The target is an acyltransferase from Pseudomonadota, possibly a single domain of it.

Target sequence: MNRFNPGYFTEDELRDFGIASVGVNVRVARNCTIIGLANISIGDNVRIDGYSTITASGEGFFKLGSYIHLGGHSTILATGGVVMDDFTCISHGVRIYTTSDDYSGEIITNP

Starting nanobody, numbered sequentially along the chain: DVQLVESGGGLVQPGGSLRLSCAASESISSIYIIAWYRQGPGEQRELVAVIGSGGRTYYADSVKGRFTISRDNAKNMVYLLMSNLRPEDTAVYYCNRGDGRPWGQGTQVTVSS

This is the structural model for those sequences.
């Protein structure tokens, strides 16, 4: 970790903070805002780049598979439930909103 | 450190129904995402359905409208009710907390005429 790469939460830190589950080789940038860790699960080999906002509060959930790269400055409002399939690569600046009026989940696959 | 054990598989005709069970060794009442996966012959394991602690659900497109995931927190059970079964639903079915580890033995579902 250096001044140009402020670092990532470790898997152990995520578990200690109450993530529902997390695999190995998971890198979540420390400058992300994450609310609802108990409703988030992450597989193996996942990178979440900086300045992303992820909310899985209330009845929602955010389930990420394995081999995922979520680009920086992304916004995920997973109050309706969101599943991100294995091998998903998402560009910088993605916005996904699930509202209280939409109880169906959304899936994002690598297009 | 919750153990999840799958059961309820079997041989069924196309169009039939089965209910799979996922028994948890400890309480599942508050913070767990529980998912069903399946792995067909020669295929990679795929996600089938997810249920969150608040009851919110997700279904893969291939099973939407035919399968129903549910949970009974008092019994520490998660169920997958499979209806209108097709030969392509043949697989070993697994339930898991969402990180893919550890995998249980699974329960075999075979749909054959």

All complexes here are modeled, so every structure and binding outcome is a prediction rather than a measurement.

What do I31T and D99N do to the starting nanobody? I31 in CDR1 has no steady contact, while D99 in CDR3 lies against target S21 and V22, with a backbone hydrogen bond to S21. The predicted effect is positive, and this design becomes the incumbent. T31 stays off the target and N99 only rests on S21, so the contacts do not explain the gain.

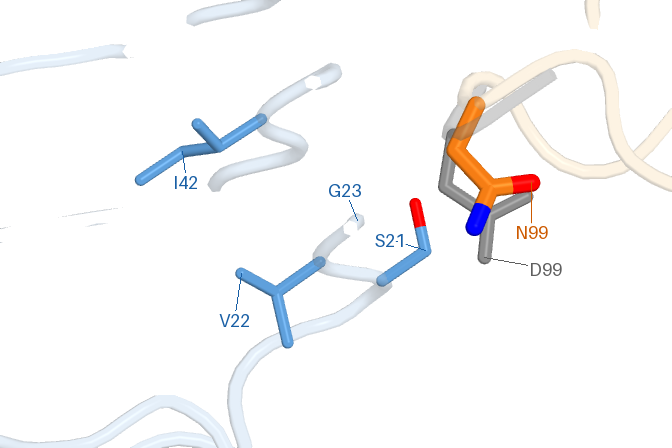
D99N near target S21 and V22, with the old side chain gray, the new one orange and target residues blue. These views use one predicted model apiece and draw its polar contacts as dashes; a bond that most other predictions lack is treated as absent in the text.

How does the incumbent take Y32A with Y58H? Y32 in CDR1 covers target A20 and A38, and Y58 in CDR2 covers target F61 and V83. The chance of binding is about the same, by the model, and the incumbent stays. A32 touches target N39, H58 keeps only V83, and binder S53 loses its hydrogen bond to N39. Neither tyrosine seems indispensable at this stage.

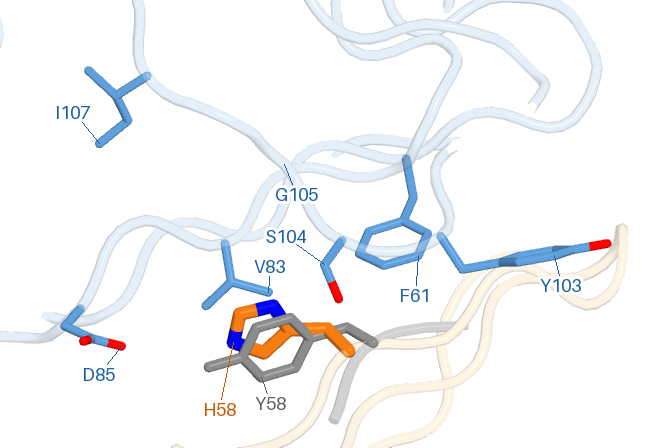
Y58H beside target F61 and V83.

Can leucine serve at two hydrophobic positions, through I33L and V50L? I33 in CDR1 sits on target N39, I40, S41 and F61, and V50 in CDR2 meets target F61 and K63. The predicted effect is negative, and neither change is kept. L33 gains target A20 but leaves I40 and S41, while L50 keeps valine's partners. The larger side chain at 50 may crowd the area around F61, though either change could be responsible.

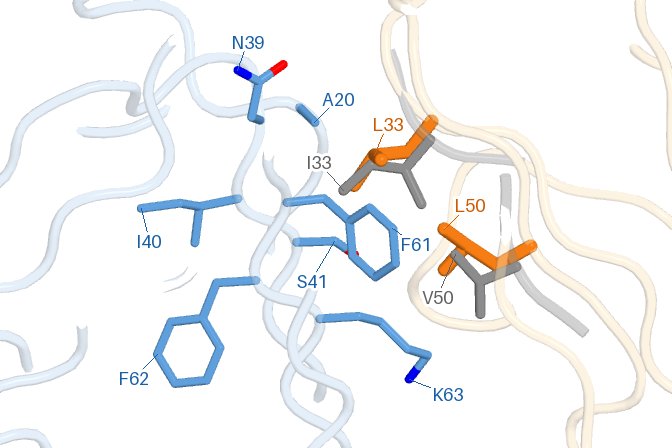
I33L and V50L near target N39, F61 and K63.

What if V50L comes with R56T instead? V50 touches target F61 and K63, while R56 in CDR2 forms a salt bridge with target E59 and lies along F61 and G80. This variant is far less likely to bind, by the model, and is dropped. No reliable pose emerges. Threonine has neither arginine's charge nor its reach, which plausibly adds to any cost of L50.

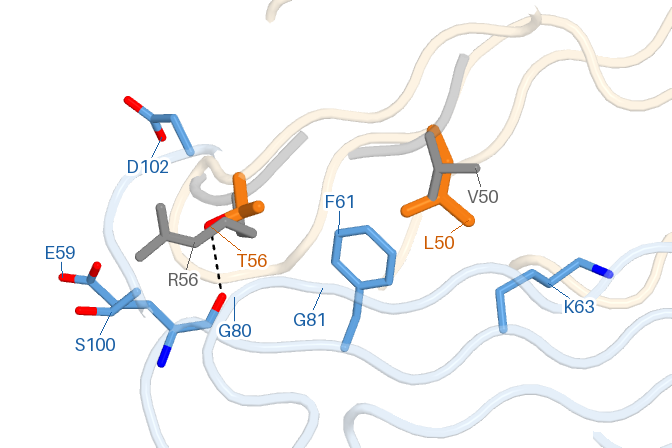
R56T and V50L near target E59, F61 and K63.

How do I33M and R101W fare? I33 contacts target N39, I40, S41 and F61, and R101 in CDR3 pairs with the carboxylate of target D44. The incumbent holds, as the predicted effect is negative. M33 keeps all of isoleucine's partners and adds target K63, but W101 finds no steady contact, and binder Y32, V50 and R97 each lose one. The missing salt bridge is a likely cause, although methionine may also disturb its neighbors.

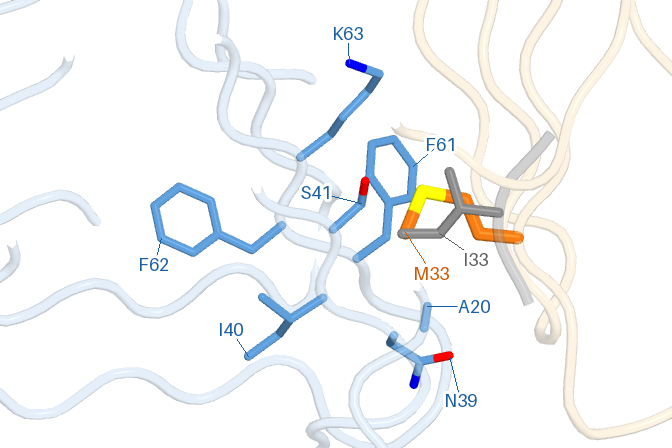
I33M among target N39, I40, F61 and K63.

Next, what comes of A35W and Y58F? A35 in CDR1 only grazes target K63, and Y58 rests on target F61 and V83. The predicted effect is strongly negative, so both are discarded. The model cannot place the binder with confidence. Since Y58F removes only a hydroxyl, the likelier problem is a bulky tryptophan where alanine sat, but this round does not separate them.

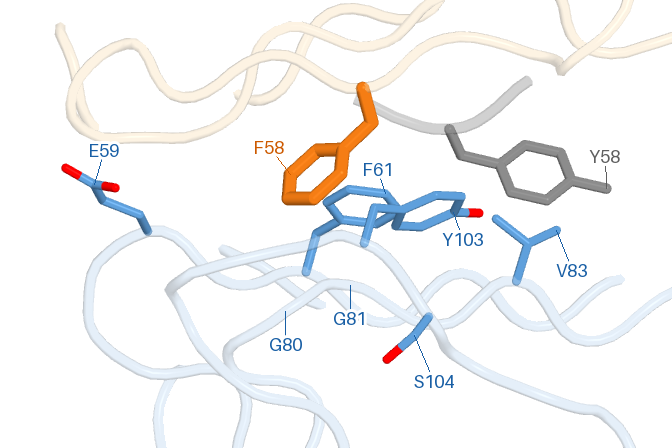
Y58F near target F61 and V83.

What happens with two tryptophans in CDR2, R56W and T57W? R56 bridges to target E59 and touches F61 and G80, whereas T57 just brushes F61. By the model, the result is much less likely to bind, and it is set aside. There is no dependable complex to inspect. An indole ring cannot replace the charge pairing with E59, and adjacent bulky rings may be hard to accommodate.

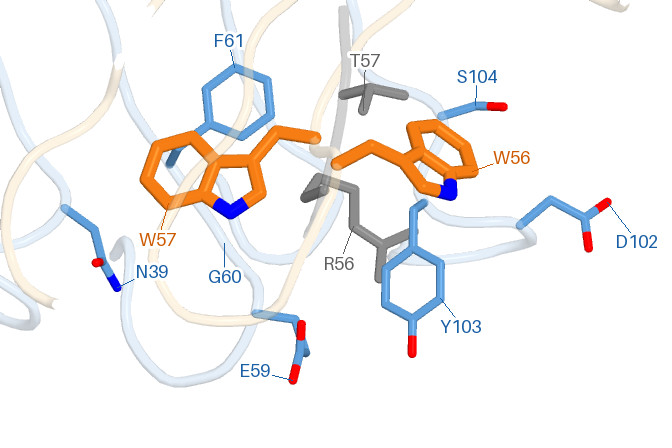
R56W and T57W near target E59 and F61.

How does the interface respond to the polar changes V50T and Y58Q? Both original residues touch target F61, with V50 also reaching K63 and Y58 reaching V83. A large negative effect is predicted, leaving the incumbent in place. The pose becomes uncertain. Threonine resembles valine in shape but carries a hydroxyl, and glutamine lacks a ring, so together they probably make a poor cover for this hydrophobic patch.

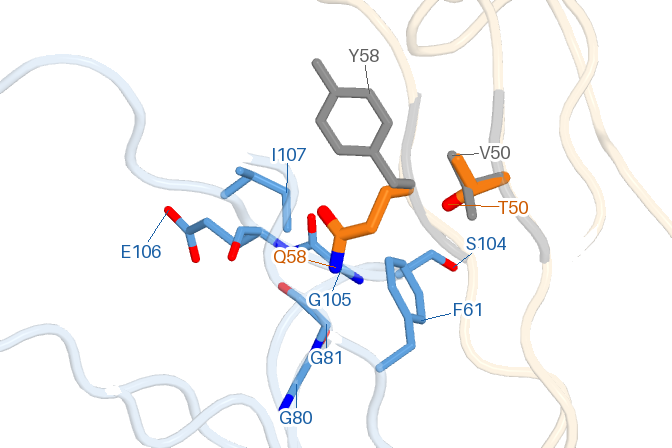
Y58Q and V50T near target F61, with the variant laid onto the earlier design's pose.

What follows from S53T and the reversion N99D? S53 in CDR2 hydrogen bonds to target N39, and N99 rests on target S21. The predicted effect is roughly neutral, and the incumbent is retained. T53 preserves the hydrogen bond, as its hydroxyl allows, and D99 touches target S21 and V22. Some contacts lapse elsewhere, including binder R56's salt bridge to target E59. That bridge alone therefore seems not to explain arginine's value, and asparagine at 99 cannot safely be credited with the first round's gain.

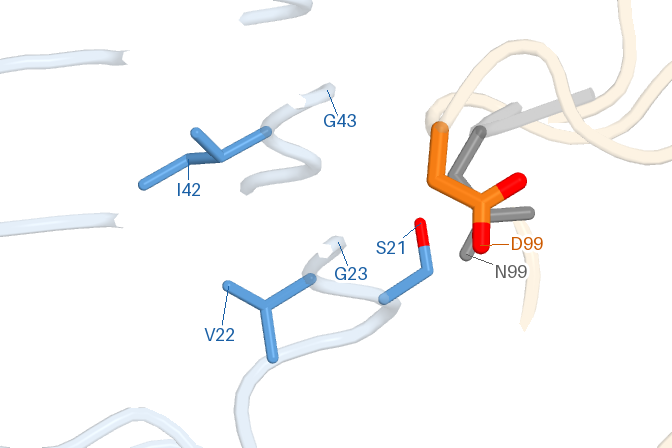
N99D beside target S21 and V22.

How does I33L behave alongside S29G? S29 in CDR1 has no steady partner, while I33 lies on target N39, I40, S41 and F61. This design is more likely to bind, by the model, and takes over as incumbent. G29 remains off the target. L33 trades F61 for A20 and forms a backbone-to-backbone hydrogen bond with target A38. Binder S53 adds a backbone bond to target N39, and binder R97 engages target I19 and A20, though V50 loses K63. Glycine's flexibility may help the loop settle with leucine in place. The result also casts suspicion on V50L in the earlier leucine pair.

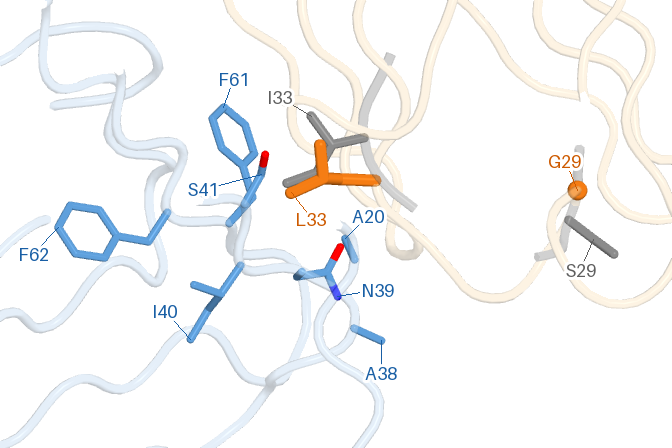
I33L and S29G, with target A20, A38, N39 and I40.

Where do Y58H and N99K lead? Y58 covers target F61 and V83. In this incumbent, N99 has backbone hydrogen bonds to target S21 and S41 and also bonds to the backbone of V22 and I42. The predicted effect is sharply negative, and the pair is rejected. No convincing pose is found. Because H58 was tolerated earlier, lysine is the stronger suspect: its long, charged side chain probably cannot reproduce the amide's bonding pattern.

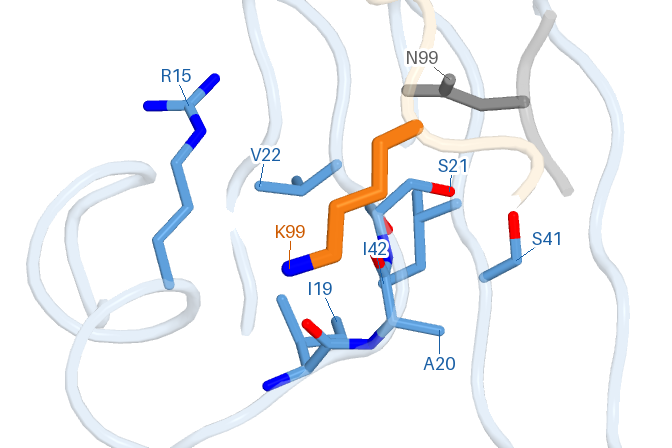
N99K near target S21, V22, S41 and I42, with the variant laid onto the earlier design's pose.

What about T57W with R97W? T57 hardly touches target F61, while R97 in CDR3 bonds to the backbone of target I19 and A20, lies against A20 and makes a backbone bond to S21. The variant is far less likely to bind, by the model, and goes no further. W57 does reach target Y103 and G105, but W97 only rests on S21, and binder Y32 and L33 both lose target A20. The new contacts apparently cannot offset the loosened hold around A20.

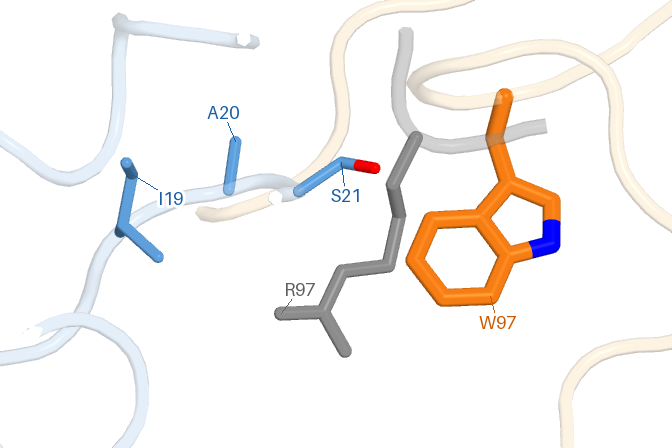
R97W beside target I19, A20 and S21.

What does restoring two starting residues, through L33I and N99D, bring? L33 touches target A20 and N39 through S41 and bonds to the A38 backbone, while N99 bonds to target S21, V22, S41 and I42. The incumbent stays, with a strongly negative effect predicted. I33 loses A20, S41 and the A38 bond, D99 merely touches S21 and V22, and binder S53 and R97 give up recently gained contacts. Aspartate's side chain cannot donate hydrogen bonds as an amide can, which may matter more now that position 99 has backbone partners.

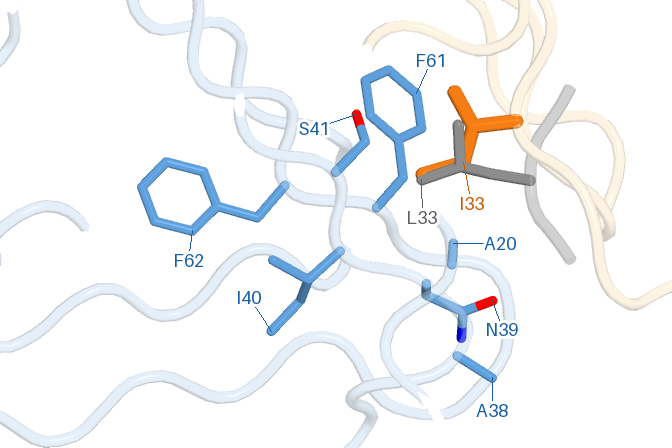
L33I near target A20, A38, N39 and F61.

How do V50A and R56L turn out? V50 touches target F61, and R56 extends across target E59, F61, G80 and S100, keeping its salt bridge. By the model, this design is much less likely to bind, and it is not carried forward. Its placement is unresolved. Alanine probably leaves a gap beside F61, while leucine offers nothing polar to E59.

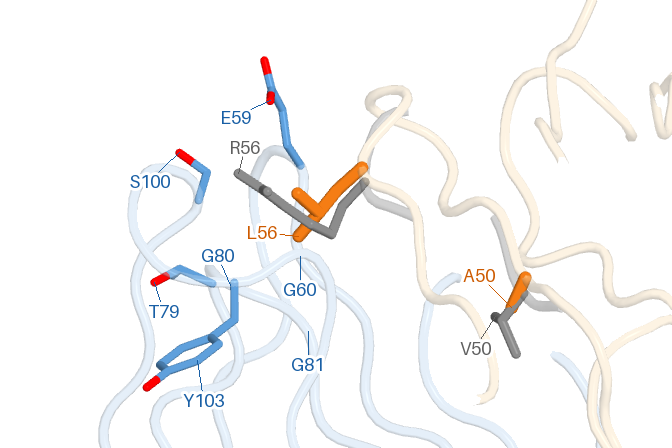
R56L and V50A, with target E59, G80 and S100.

What do two glutamines in CDR3, N99Q and G100Q, produce? N99 bonds to target S21, V22, S41 and I42, and G100 has no steady contact. The predicted effect is positive, making this the new incumbent. Q99 keeps the backbone bonds to S21 and S41, adds hydrogen bonds to S41 and the target L64 backbone, and lies against I42 and G43. Q100 only skims target A20 and S21, and binder L33 and R97 shed some contacts. The longer amide at 99 seems the likelier source of the gain, though the changes are not tested apart.

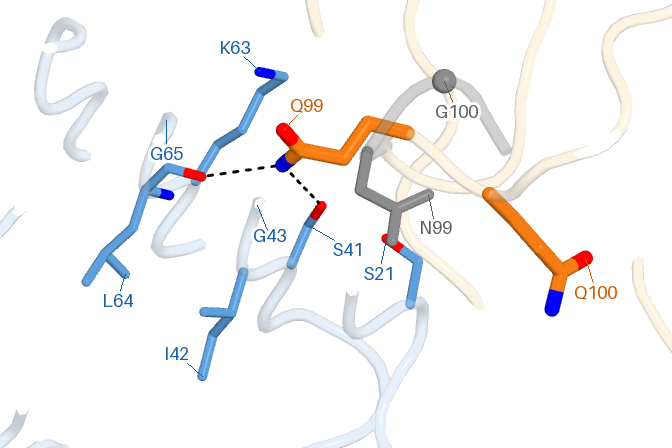
N99Q and G100Q near target S21, S41, I42 and L64.

What is the effect of R56I with Q99D? R56 pairs with target E59, touches F61 and G80 and bonds to the T79 backbone, while Q99 spans target S21, S41 through G43, and L64. The predicted effect is negative and large, so the incumbent stands. I56 keeps the surface contacts but neither polar link, and D99 retains only its backbone bond to S21. The binder shifts toward target S104 and I107, and its CDR1 loses A20 and the A38 bond. Weakening two polar anchors probably lets it slide.

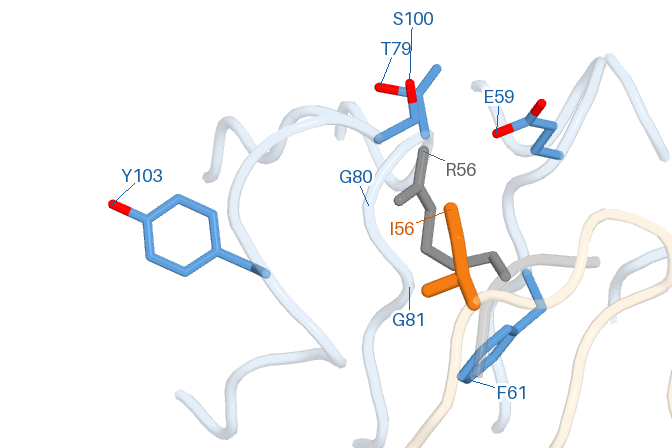
R56I among target E59, F61, T79 and G80.

How does CDR2 take R56F and Y59F? R56 engages target E59, T79, F61 and G80, while Y59 has no steady partner. This variant is far less likely to bind, by the model, and is dropped. It yields no trustworthy pose. Phenylalanine can neither pair with E59 nor donate a bond to T79, so position 56 is the likelier cause.

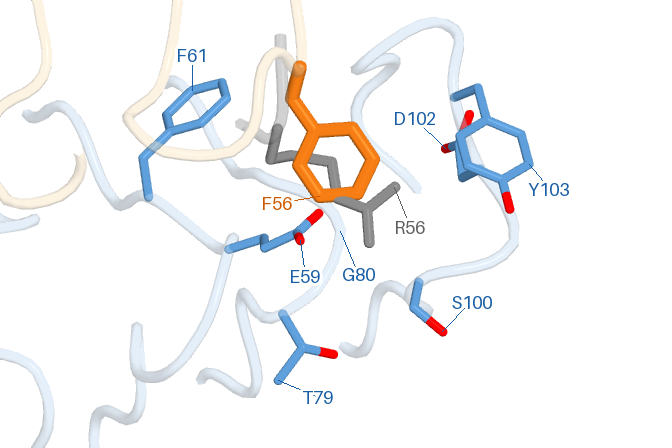
R56F near target E59, F61 and T79.

What do the tyrosines of L33Y and R101Y do? L33 sits among target A20, N39, I40 and F61 and bonds to the A38 backbone, and R101 forms the salt bridge to target D44. A strongly negative effect is predicted, and neither is adopted. The model settles on no clear pose. A rigid ring may be too large at 33, and tyrosine at 101 has no positive charge for D44.

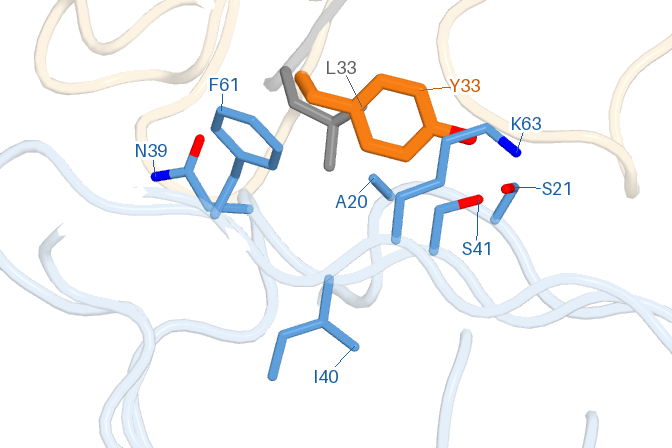
L33Y near target A20, N39, I40 and F61, with the variant laid onto the earlier design's pose.

The best design overall is the incumbent from the N99Q and G100Q round. It differs from the start by S29G, I31T, I33L, D99Q and G100Q, has a confidently modeled interface, and is far more likely to bind than the start, by the model.

Final sequence: DVQLVESGGGLVQPGGSLRLSCAASESIGSTYLIAWYRQGPGEQRELVAVIGSGGRTYYADSVKGRFTISRDNAKNMVYLLMSNLRPEDTAVYYCNRGQQRPWGQGTQVTVSS

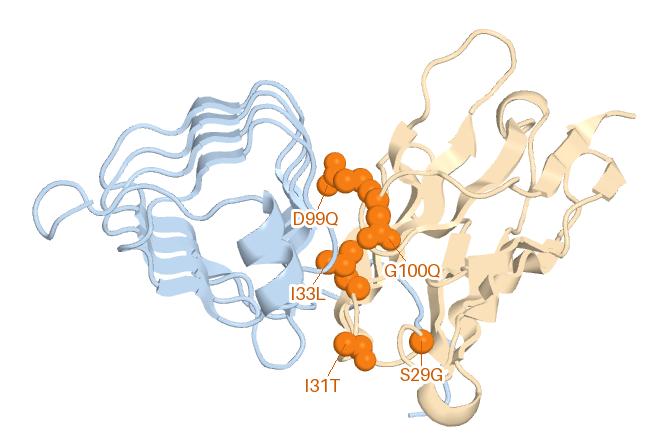
The final complex, with the target pale blue, the binder pale orange and side chains that differ from the start as orange spheres.

For this target, the predictions favor a hydrophobic center held by polar anchors. On the binder, that means leucine at 33, accompanied by G29, against target A20, N39 and I40, with valine at 50 and a ring such as tyrosine at 58 against target F61. The unchanged framework residues Y37 and L47 meet target K63, and a small hydroxyl side chain at 53 bonds to target N39. Glutamine at 99, introduced with Q100, reaches target S21, S41 and L64. Arginines are favored at 56 for target E59 and T79, at 97 for the target I19 and A20 backbone, and at 101 for target D44.

Because the changes come in pairs, the cautions are inferences. The predictions argue against replacing those arginines with uncharged residues, altering V50's size or polarity, putting a charge at 99 once its hydrogen bonds have formed, or introducing bulky aromatic rings at 33, 35 or 57.